Designing an antibody Fv against an ArsR family transcriptional regulator

The starting design is an antibody Fv that sits with its heavy CDR-H3 and light-chain loops against a helix of the target, an ArsR family transcriptional regulator, and reaches onto the neighboring strands. Every structure and binding outcome here comes from a prediction model; nothing has been measured in an assay.

Target: MVRDSSREEDPPSVGDVLDALADDDARRIVTALSEPKTASDISEECDIPLSTTYRKLELLTDASLLSESTDIRRDGQHTTRYSVSFETVTVSIDEEDDREFEVDFTRPERTRDERLADLWSELREET

Starting design: VH: EVQLQQSGAELVRPGASVKLSCTASGFTSSNLNIHWVKQRPEQGLEWIGRIDTGIDDIRYAPKFQDKATITADTSSNTAYLQLSSLTSEDTAVYYCTRPRGSSSYYLLYWGQGTTLTVSS VL: DIQMTQTTSSLSASLGDRVTISCRASQDVEALLNWYQQKPDGTVKLLIYYVDFLDSGVPSRFSGSGSGTDYSLTISNLEQEDIATYFCQQGRLFPYTFGGGTKVEIK

In silico complex, binder last:
């Protein structure tokens, strides 16, 4: 089953985004996510302790910089895969809204293969 | 502010059923991710199960599979724990609790607990 | 299921003491190990999540450590308000499971 992380919620604050990107370990994690990976994979590949990895993944997800896909199997095992949810992050001052900082994301497009894989995974969970 | 408010104490007879409630407020998401935890006197905490409406998943600990039914009403932000065929073993405090999000593997917000007493 | 064991069910210590509470899992919990404090009135609060991160507002005298199957919670300078029962919990696998608890009392 795929968690729908594109669901409309309050946008992350500029502070949350900047705090996440200022963190060295968090940036290393983003760089390592050329494809969806689990926290264990990330911890091993980045040489970051697993507890720290979970904390940084939470930081990044709260800033809307990562998407999550969680599979909970019949045996109770959780498997969450993280992927980068943006191509660019733009921080600007909005000239029309009292010059407040704002953050805008551009998102990577999903390929046909990725959309099909999501559909197959979703169908398998329902059966 | 974030809160989980549980229903009041219950005194019931053996063989009956009871339905406990847990109402969430102060959360930004309309999804409910509510776990239920049992604590008998002088015993530890036992995880009963969880409903997560964001991923349409309900899970029970095997021990509670035939005892407990967890449901939710997202329009009222309320989760329910129904316990059936009550015995003295069901006398306990029942907590509802919630992680930060669906991918958080810790229980952050806790209700105040509901005391259930099963007595003849 | 993952069994969580706290071998010490209760302990008594003096104010200002350093107290360490152990927790062992029957299999690797992959750093998904959390600690909860239950006050005598029944109130339960998250204390530490993912081994060693303090929840907001938790005093810095609390710390966690461990990996794999062996974990501990340390109170570096025991205070009166720390009288409580402490539970570890694994979040790797449903059903979530808790240790049996360690009750801390002041001599």
């Amino acid at each position: 089953m795929v968690r729908d992380s594109s669901r409309e919620e309050d946008p992350p604050s500029v502070g949350d985004v900047l705090d996440a990107l200022a963190d060295d370990d968090a940036r290393r994690i983003v760089t390592a996510l050329s494809e969806p990976k689990t926290a264990s994979d990330i911890s091993e590949e980045c040489d970051i302790p697993l507890s720290t990895t979970y904390r940084k993944l939470e930081l990044l997800t709260d800033a809307s910089l990562l998407s999550e896909s969680t599979d909970i199997r019949r045996d109770g095992q959780h498997t969450t895969r993280y992927s980068v949810s943006f191509e660019t992050v733009t921080v600007s001052i909005d000239e029309e809204d009292d010059r407040e900082f704002e953050v805008d994301f551009t998102r990577p497009e999903r390929t046909r293969d990725e959309r099909l894989a999501d559909l197959w995974s979703e169908l398998r969970e329902e059966t | 502010e974030v809160q989980l408010q549980q229903s009041g104490a219950e005194l019931v007879r053996p063989g009956a059923s009871v339905k406990l409630s847990c109402t969430a407020s102060g959360f930004t998401s309309s999804n409910l991710n509510i776990h239920w935890v049992k604590q008998r006197p002088e015993q530890g905490l036992e995880w009963i199960g969880r409903i997560d409406t964001g991923i349409d998943d309900i899970r029970y600990a095997p021990k509670f599979q035939d005892k407990a039914t967890i449901t939710a009403d997202t329009s009222s932000n309320t989760a329910y724990l129904q316990l059936s065929s009550l015995t003295s073993e069901d006398t306990a405090v029942y907590y509802c609790t919630r992680p930060r999000g669906s991918s958080s593997y810790y229980l952050l917000y806790w209700g105040q607990g509901t005391t259930l007493t099963v007595s003849s | 299921d993952i069994q969580m064991t706290q071998t010490t069910s209760s302990l008594s210590a003096s104010l200002g003491d350093r107290v360490t509470i152990s927790c062992r899992a029957s299999q690797d919990v992959e750093a998904l190990l959390n600690w909860y404090q239950q006050k005598p009135d029944g109130t339960v609060k998250l204390l530490i999540y993912y081994v060693d991160f303090l929840d907001s507002g938790v005093p810095s005298r609390f710390s966690g450590s461990g990996s794999g199957t062996d974990y501990s919670l340390t109170i570096s300078n025991l205070e009166q308000e720390d009288i409580a029962t402490y539970f570890c919990q694994q979040g790797r696998l449903f059903p979530y499971t808790f240790g049996g608890g360690t009750k801390v009392e002041i001599k």

Numbering is sequential along each chain. Binder residues are marked heavy or light, and all others belong to the target. Light CDR-L1 and CDR-L2 cover the target helix from Leu50 to Arg55, while heavy CDR-H3 meets the acidic Glu58, Asp62 and Glu68. Light CDR-L3 lies by Gln77 and His78. Each mutant is built on and compared with the reference, the best design so far.

1. Problem: What do heavy G101S and Y105R, both in CDR-H3, do to the starting design? Solution: The mutant outperforms it in silico and becomes the reference. Heavy Ser101 hydrogen-bonds to target Asp62, where glycine had no steady contact. Heavy Arg105 keeps the tyrosine's bond to Thr80 but gives up packing on Tyr54 and His78. The pose shifts: heavy Ser103 trades its Glu68 bond for packing on Thr61, light Glu30 bonds to Tyr54, and light Tyr50 packs on Arg55. A new hydroxyl and positive charge plausibly suit this acidic surface, though their effects cannot be separated.

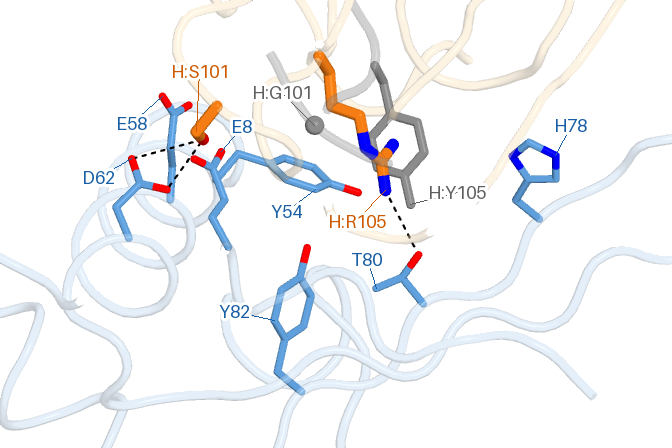
Heavy G101S and Y105R near target Asp62, Thr80 and Tyr54, with old side chains gray, new ones orange and target residues blue. Dashes in these pictures mark polar contacts in a single prediction; the text follows the consensus of the predictions, so the two can differ.

2. Problem: How does heavy S104L in CDR-H3 fare with light L32F in CDR-L1? Solution: It is a far poorer predicted binder. Heavy Ser104 bonds to target Glu58 in the reference, and light Leu32 packs on Tyr54. Leucine cannot make that bond and phenylalanine may crowd Tyr54, but the mutant's placement is too uncertain to tell.

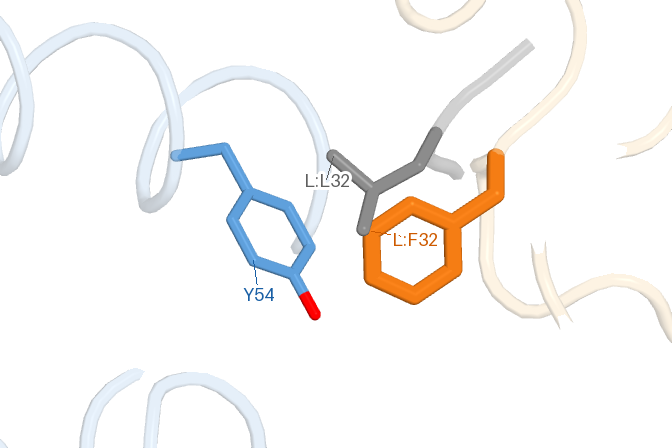
Light L32F beside target Tyr54.

3. Problem: What follows from two smaller side chains, heavy S103G in CDR-H3 and light F53V in CDR-L2? Solution: The modelled interaction gets much weaker. Heavy Ser103's contacts with target Thr61 and Asp62 give way to a backbone bond to Glu68. Light Val53 reaches only Arg55, whereas phenylalanine also covered Ser51 and Thr52. The pose moves, and light Glu30, Tyr49 and Val51 lose contacts, suggesting a loosened hold on the helix.

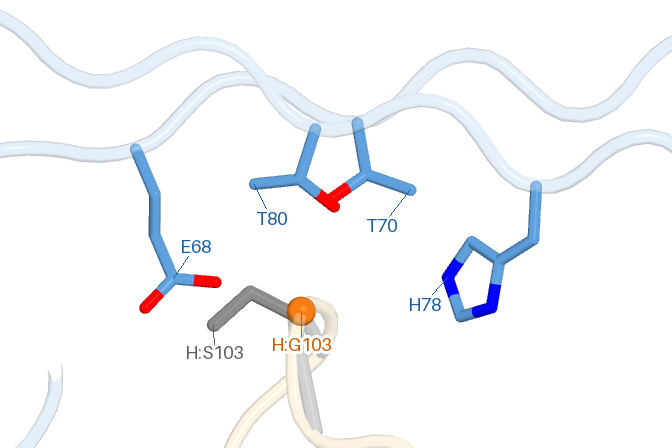
Heavy S103G near target Glu68, Thr70, His78 and Thr80, with the old binder laid onto the new pose.

4. Problem: What happens with heavy R105L and, in CDR-L1, light A31T? Solution: The mutant underperforms badly in silico. Heavy Leu105 packs on target Tyr54 but cannot keep arginine's bond to Thr80. Light Thr31 retains alanine's contact with Ser51 but loses Leu50, and the binder shifts. Either the lost polar reach or the added branching could be responsible.

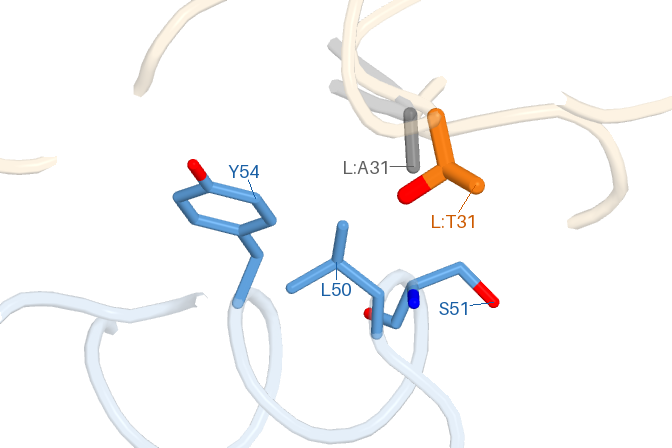
Light A31T by target Leu50, Ser51 and Tyr54.

5. Problem: Does it matter if light Y49V, in the framework, accompanies light D52N in CDR-L2? Solution: Predicted binding is about level, and the reference stays. Light Tyr49's hydrogen bond to target Arg55 disappears, with valine only brushing that residue, so the bond seems dispensable. Light Asn52 grazes Ser51 just as aspartate does.

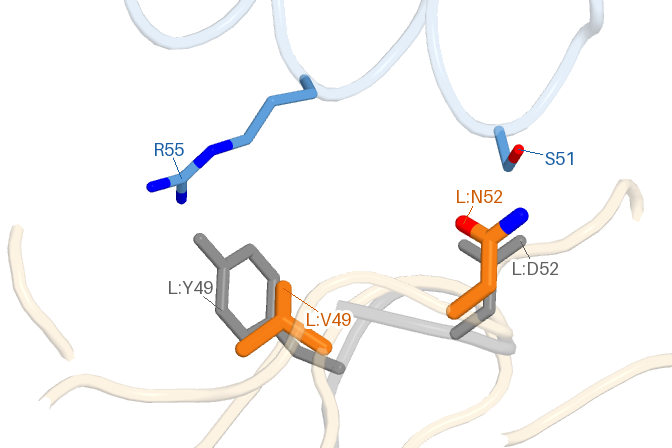
Light Y49V and D52N near target Arg55 and Ser51.

6. Problem: How do light E30T in CDR-L1 and light F53H compare with the reference? Solution: They give a poorer predicted binder. Light Thr30 preserves the hydrogen bond to target Tyr54, but light His53 packs only on Arg55, leaving Ser51 and Thr52. The smaller, more polar ring is the likelier cause, and new packing by light Tyr49 on Arg55 does not compensate.

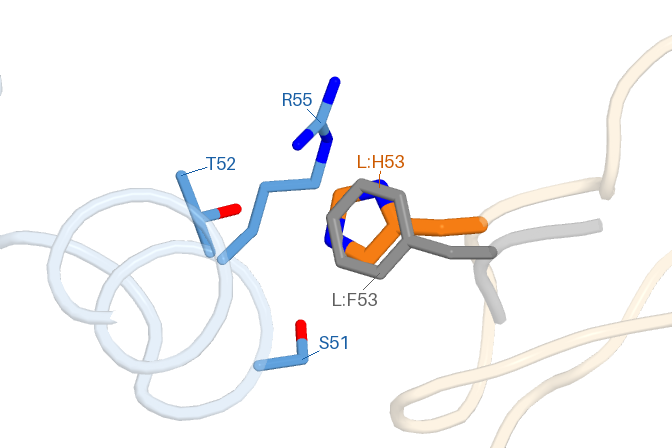
Light F53H by target Ser51, Thr52 and Arg55.

7. Problem: What if the arginine moves along CDR-H3, through heavy S103R and R105T? Solution: The modelled interaction weakens sharply. Heavy Arg103 still packs on target Thr61 and forms a salt bridge with Glu68, but serine's bond to Asp62 is gone. Heavy Thr105, probably too short to reach Thr80, has no lasting contact. Where the charge sits appears to matter.

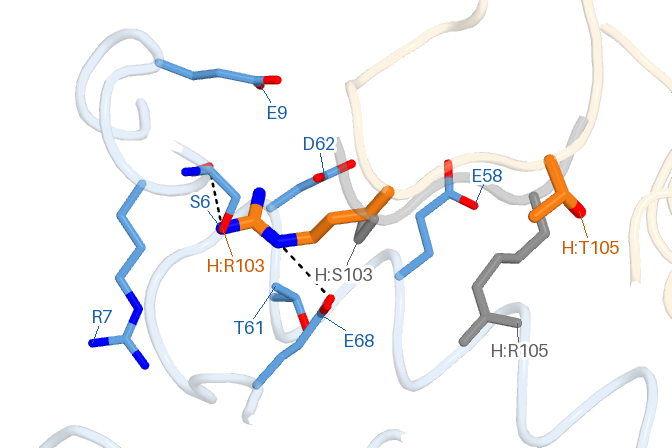
Heavy S103R and R105T near target Thr61, Asp62 and Glu68.

8. Problem: What comes of heavy N31R in CDR-H1 with light E30Y? Solution: This mutant greatly underperforms in silico. Heavy residue 31 goes from skimming target Glu8 and Glu9 to skimming Glu68. Light Tyr30 packs on Leu50 in place of glutamate's bond to Tyr54. As the pose shifts, CDR-H3 gains some contacts but loses packing on Thr61 and Glu58, so the bulkier pair may unseat the binder.

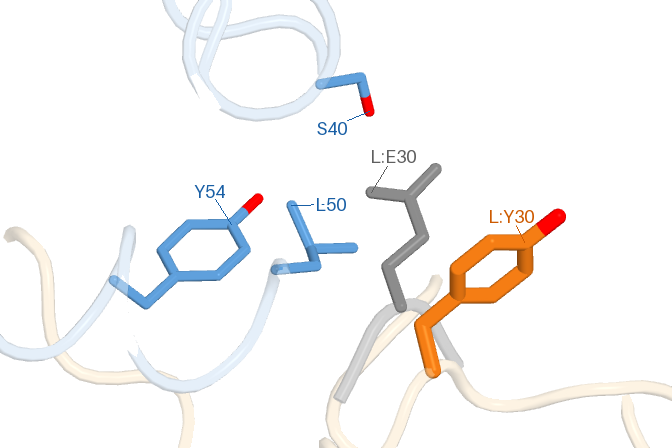
Light E30Y near target Ser40, Leu50 and Tyr54.

9. Problem: What is the effect of added positive charge, from heavy I55K in CDR-H2 and heavy S101R and Y106R in CDR-H3? Solution: The modelled interaction gets weaker. Heavy residue 55 stays clear of the target. Heavy Arg101 turns serine's bond to Asp62 into a salt bridge and reaches Asp10. Heavy Arg106 pairs with Glu58 but loses tyrosine's packing there, while heavy Arg100 leaves Glu58 and gains Asp16. The arginines may be competing for the same acids.

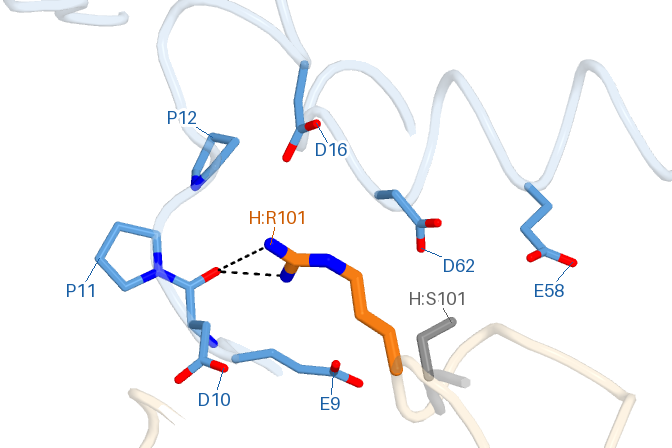
Heavy S101R near target Asp10, Asp16, Glu58 and Asp62.

10. Problem: How does heavy S102A in CDR-H3 do alongside light Y50H and F53L in CDR-L2? Solution: The result is a much poorer predicted binder. Heavy residue 102 has no steady contact either way. Light His50 keeps target Tyr54 but loses tyrosine's packing on Arg55 and bond to Glu58. Light Leu53 holds only Arg55, and the pose shifts. Both large rings probably help cover the helix.

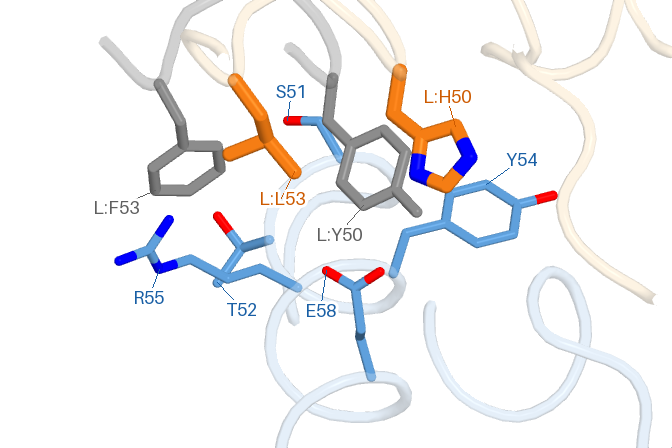
Light Y50H and F53L by target Ser51, Thr52, Tyr54, Arg55 and Glu58.

11. Problem: What do heavy I55N, S104Y and Y106K do together? Solution: They underperform the reference in silico. Heavy Asn55 remains out of contact. Heavy Tyr104 replaces serine's bond to target Glu58 with packing on Glu58 and Asp62. Heavy Lys106 forms a salt bridge with Glu58, and heavy Arg100 again loses its own. Glu58 seems better served by the hydroxyls it already has.

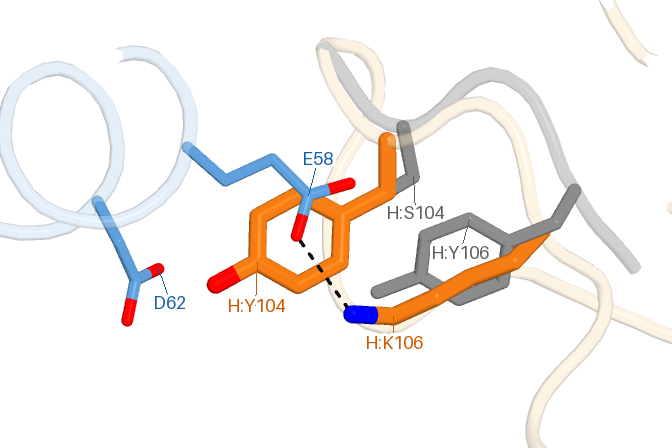
Heavy S104Y and Y106K beside target Glu58 and Asp62.

12. Problem: What results from heavy I55W with light L32I and Y50G? Solution: The modelled interaction is far weaker. No reliable pose emerges, so the new contacts are unknown. Light Leu32 and Tyr50 both pack on target Tyr54 in the reference, and reshaping one while removing the other's side chain plausibly undoes that support. The tryptophan could also contribute.

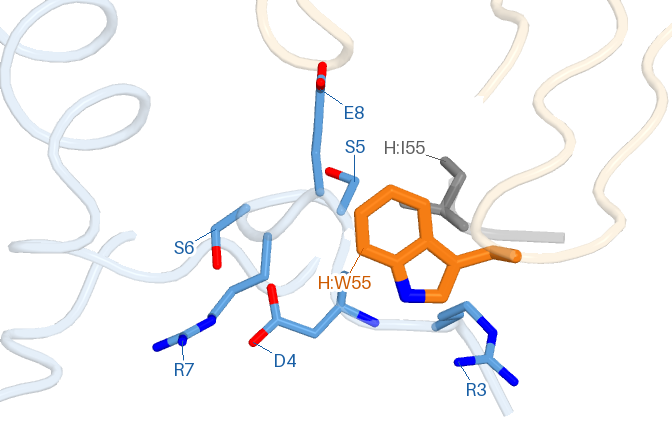
Heavy I55W near target Arg3 through Glu8, with the mutant laid onto the reference pose.

13. Problem: Where do heavy S101R and S103T with light Y50L leave the design? Solution: It becomes a poorer predicted binder. Heavy Arg101 makes salt bridges with target Asp62 and Glu68, while heavy Thr103 turns from Thr61 and Asp62 to Glu68. Light Leu50 keeps Tyr54 but loses Arg55 and Glu58, and the shifted pose breaks light Glu30's bond to Tyr54. The new ion pairs apparently cannot offset these losses.

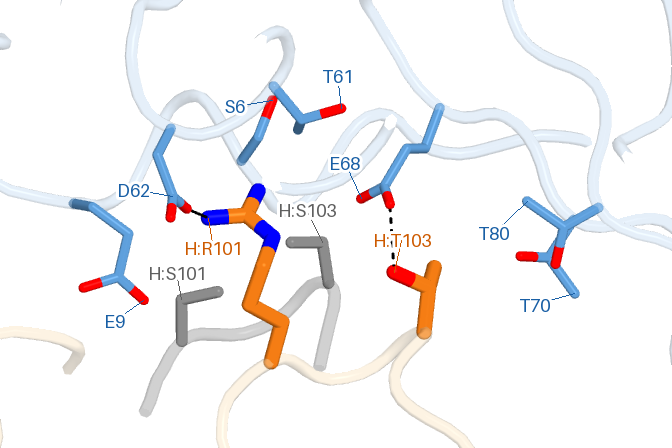
Heavy S101R and S103T near target Thr61, Asp62 and Glu68.

14. Problem: What about heavy I58T in CDR-H2 with light D52E? Solution: The modelled interaction gets stronger, and this mutant becomes the reference. Heavy residue 58 has no steady contact before or after. Light Glu52, one methylene longer than aspartate, hydrogen-bonds to target Ser51, which aspartate and asparagine only graze. That reach is the likely explanation, although the change is not tested alone.

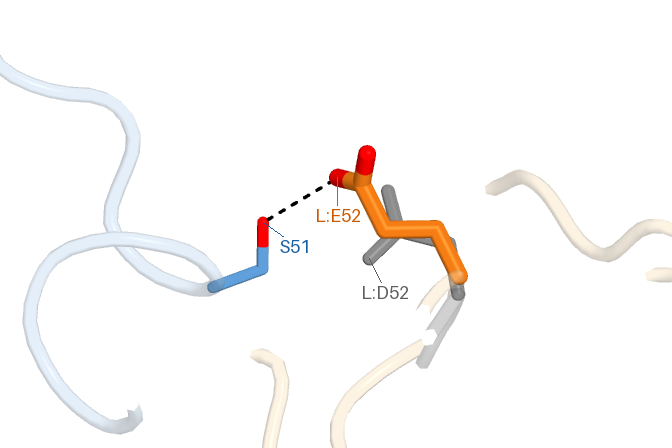
Light D52E beside target Ser51.

15. Problem: How do heavy G54S and I55K in CDR-H2 combine with light V51T in CDR-L2? Solution: The mutant outperforms the reference in silico and replaces it. Heavy Ser54 newly brushes target Glu8 and Glu9, and heavy Lys55 loses isoleucine's faint contact with Asp4. Light Thr51 eases off Ser51, while light Glu30 gains packing on Leu50 and Tyr54. Polar residues may suit the target's acidic N-terminal segment, but these contacts explain little.

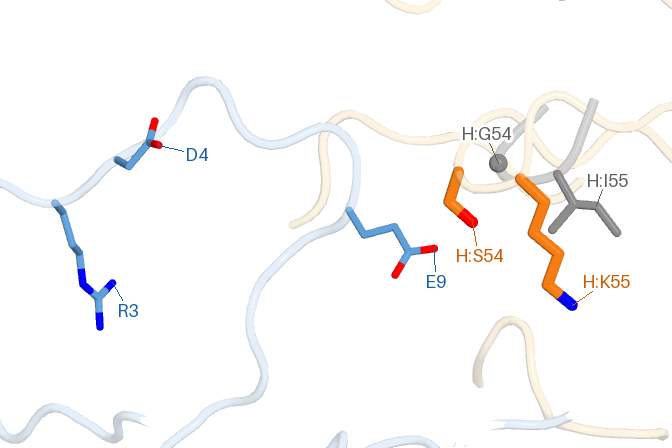
Heavy G54S and I55K near target Arg3, Asp4 and Glu9.

16. Problem: What do light R92S and L93D do in CDR-L3? Solution: The mutant performs about equally in silico, and the reference is retained. Light Ser92 loses arginine's slight contact with target Gln77. Light Asp93 exchanges leucine's packing on Gln77 for packing and a hydrogen bond with His78. This edge appears to accept either chemistry.

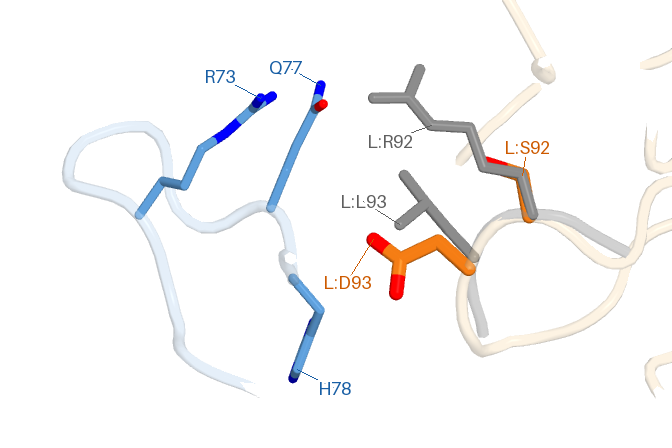
Light R92S and L93D near target Arg73, Gln77 and His78.

17. Problem: What happens when heavy T58I and R105Y restore starting residues and heavy S101R joins them? Solution: The modelled interaction gets weaker. Heavy Ile58 stays out of contact. Heavy Arg101 forms a salt bridge with target Asp62 and reaches Glu9 and Asp10. Heavy Tyr105 returns to Tyr54 and Thr80, giving up the bond that arginine now makes to Tyr82. The contacts alone do not explain the decline, but every mutant carrying heavy Arg101 has underperformed.

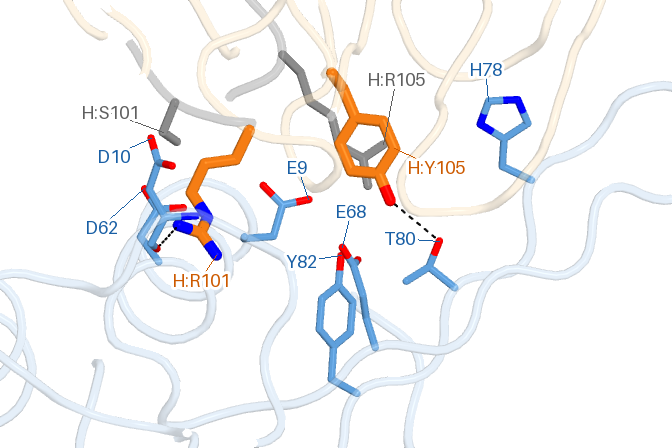
Heavy S101R and R105Y near target Asp10, Asp62, Thr80 and Tyr82.

The best design overall is mutant 15, a far better predicted binder than the start, with a confidently modelled interface. It carries heavy G54S, I55K, I58T, G101S and Y105R, and light V51T and D52E.

Final design: VH: EVQLQQSGAELVRPGASVKLSCTASGFTSSNLNIHWVKQRPEQGLEWIGRIDTSKDDTRYAPKFQDKATITADTSSNTAYLQLSSLTSEDTAVYYCTRPRSSSSRYLLYWGQGTTLTVSS VL: DIQMTQTTSSLSASLGDRVTISCRASQDVEALLNWYQQKPDGTVKLLIYYTEFLDSGVPSRFSGSGSGTDYSLTISNLEQEDIATYFCQQGRLFPYTFGGGTKVEIK

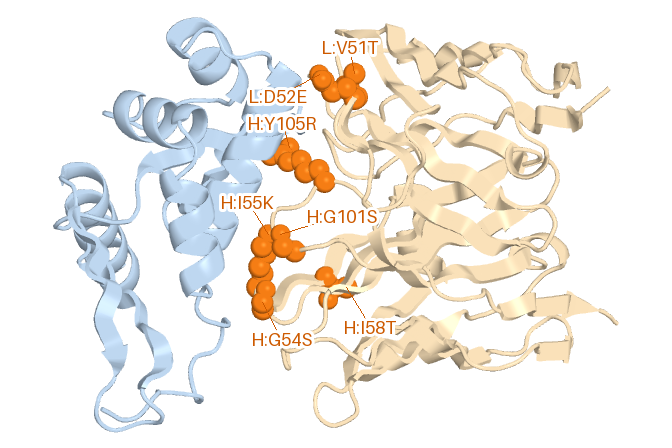
The final complex, with the target pale blue, the binder pale orange and side chains that differ from the start as orange spheres.

Since the changes always come in groups, preferences at single positions are inferred. At target Glu58 and Asp62, the predictions favor heavy Arg100 for salt bridges, surrounded by hydroxyls: small serines at heavy 101, 103 and 104, and tyrosine at heavy 106. At heavy 105 they favor arginine, reaching to Thr80 or Tyr82.

From target Leu50 to Arg55, they favor large aromatic rings at light Tyr50 and Phe53, compact light Ala31 and Leu32, and glutamates at light 30 and 52 that bond to Tyr54 and Ser51. Light 49, 92 and 93 appear tolerant. The predictions argue against shrinking the two rings, adding bulk at light 30 to 32, or putting arginine or lysine in place of the CDR-H3 hydroxyls, even when a new salt bridge forms.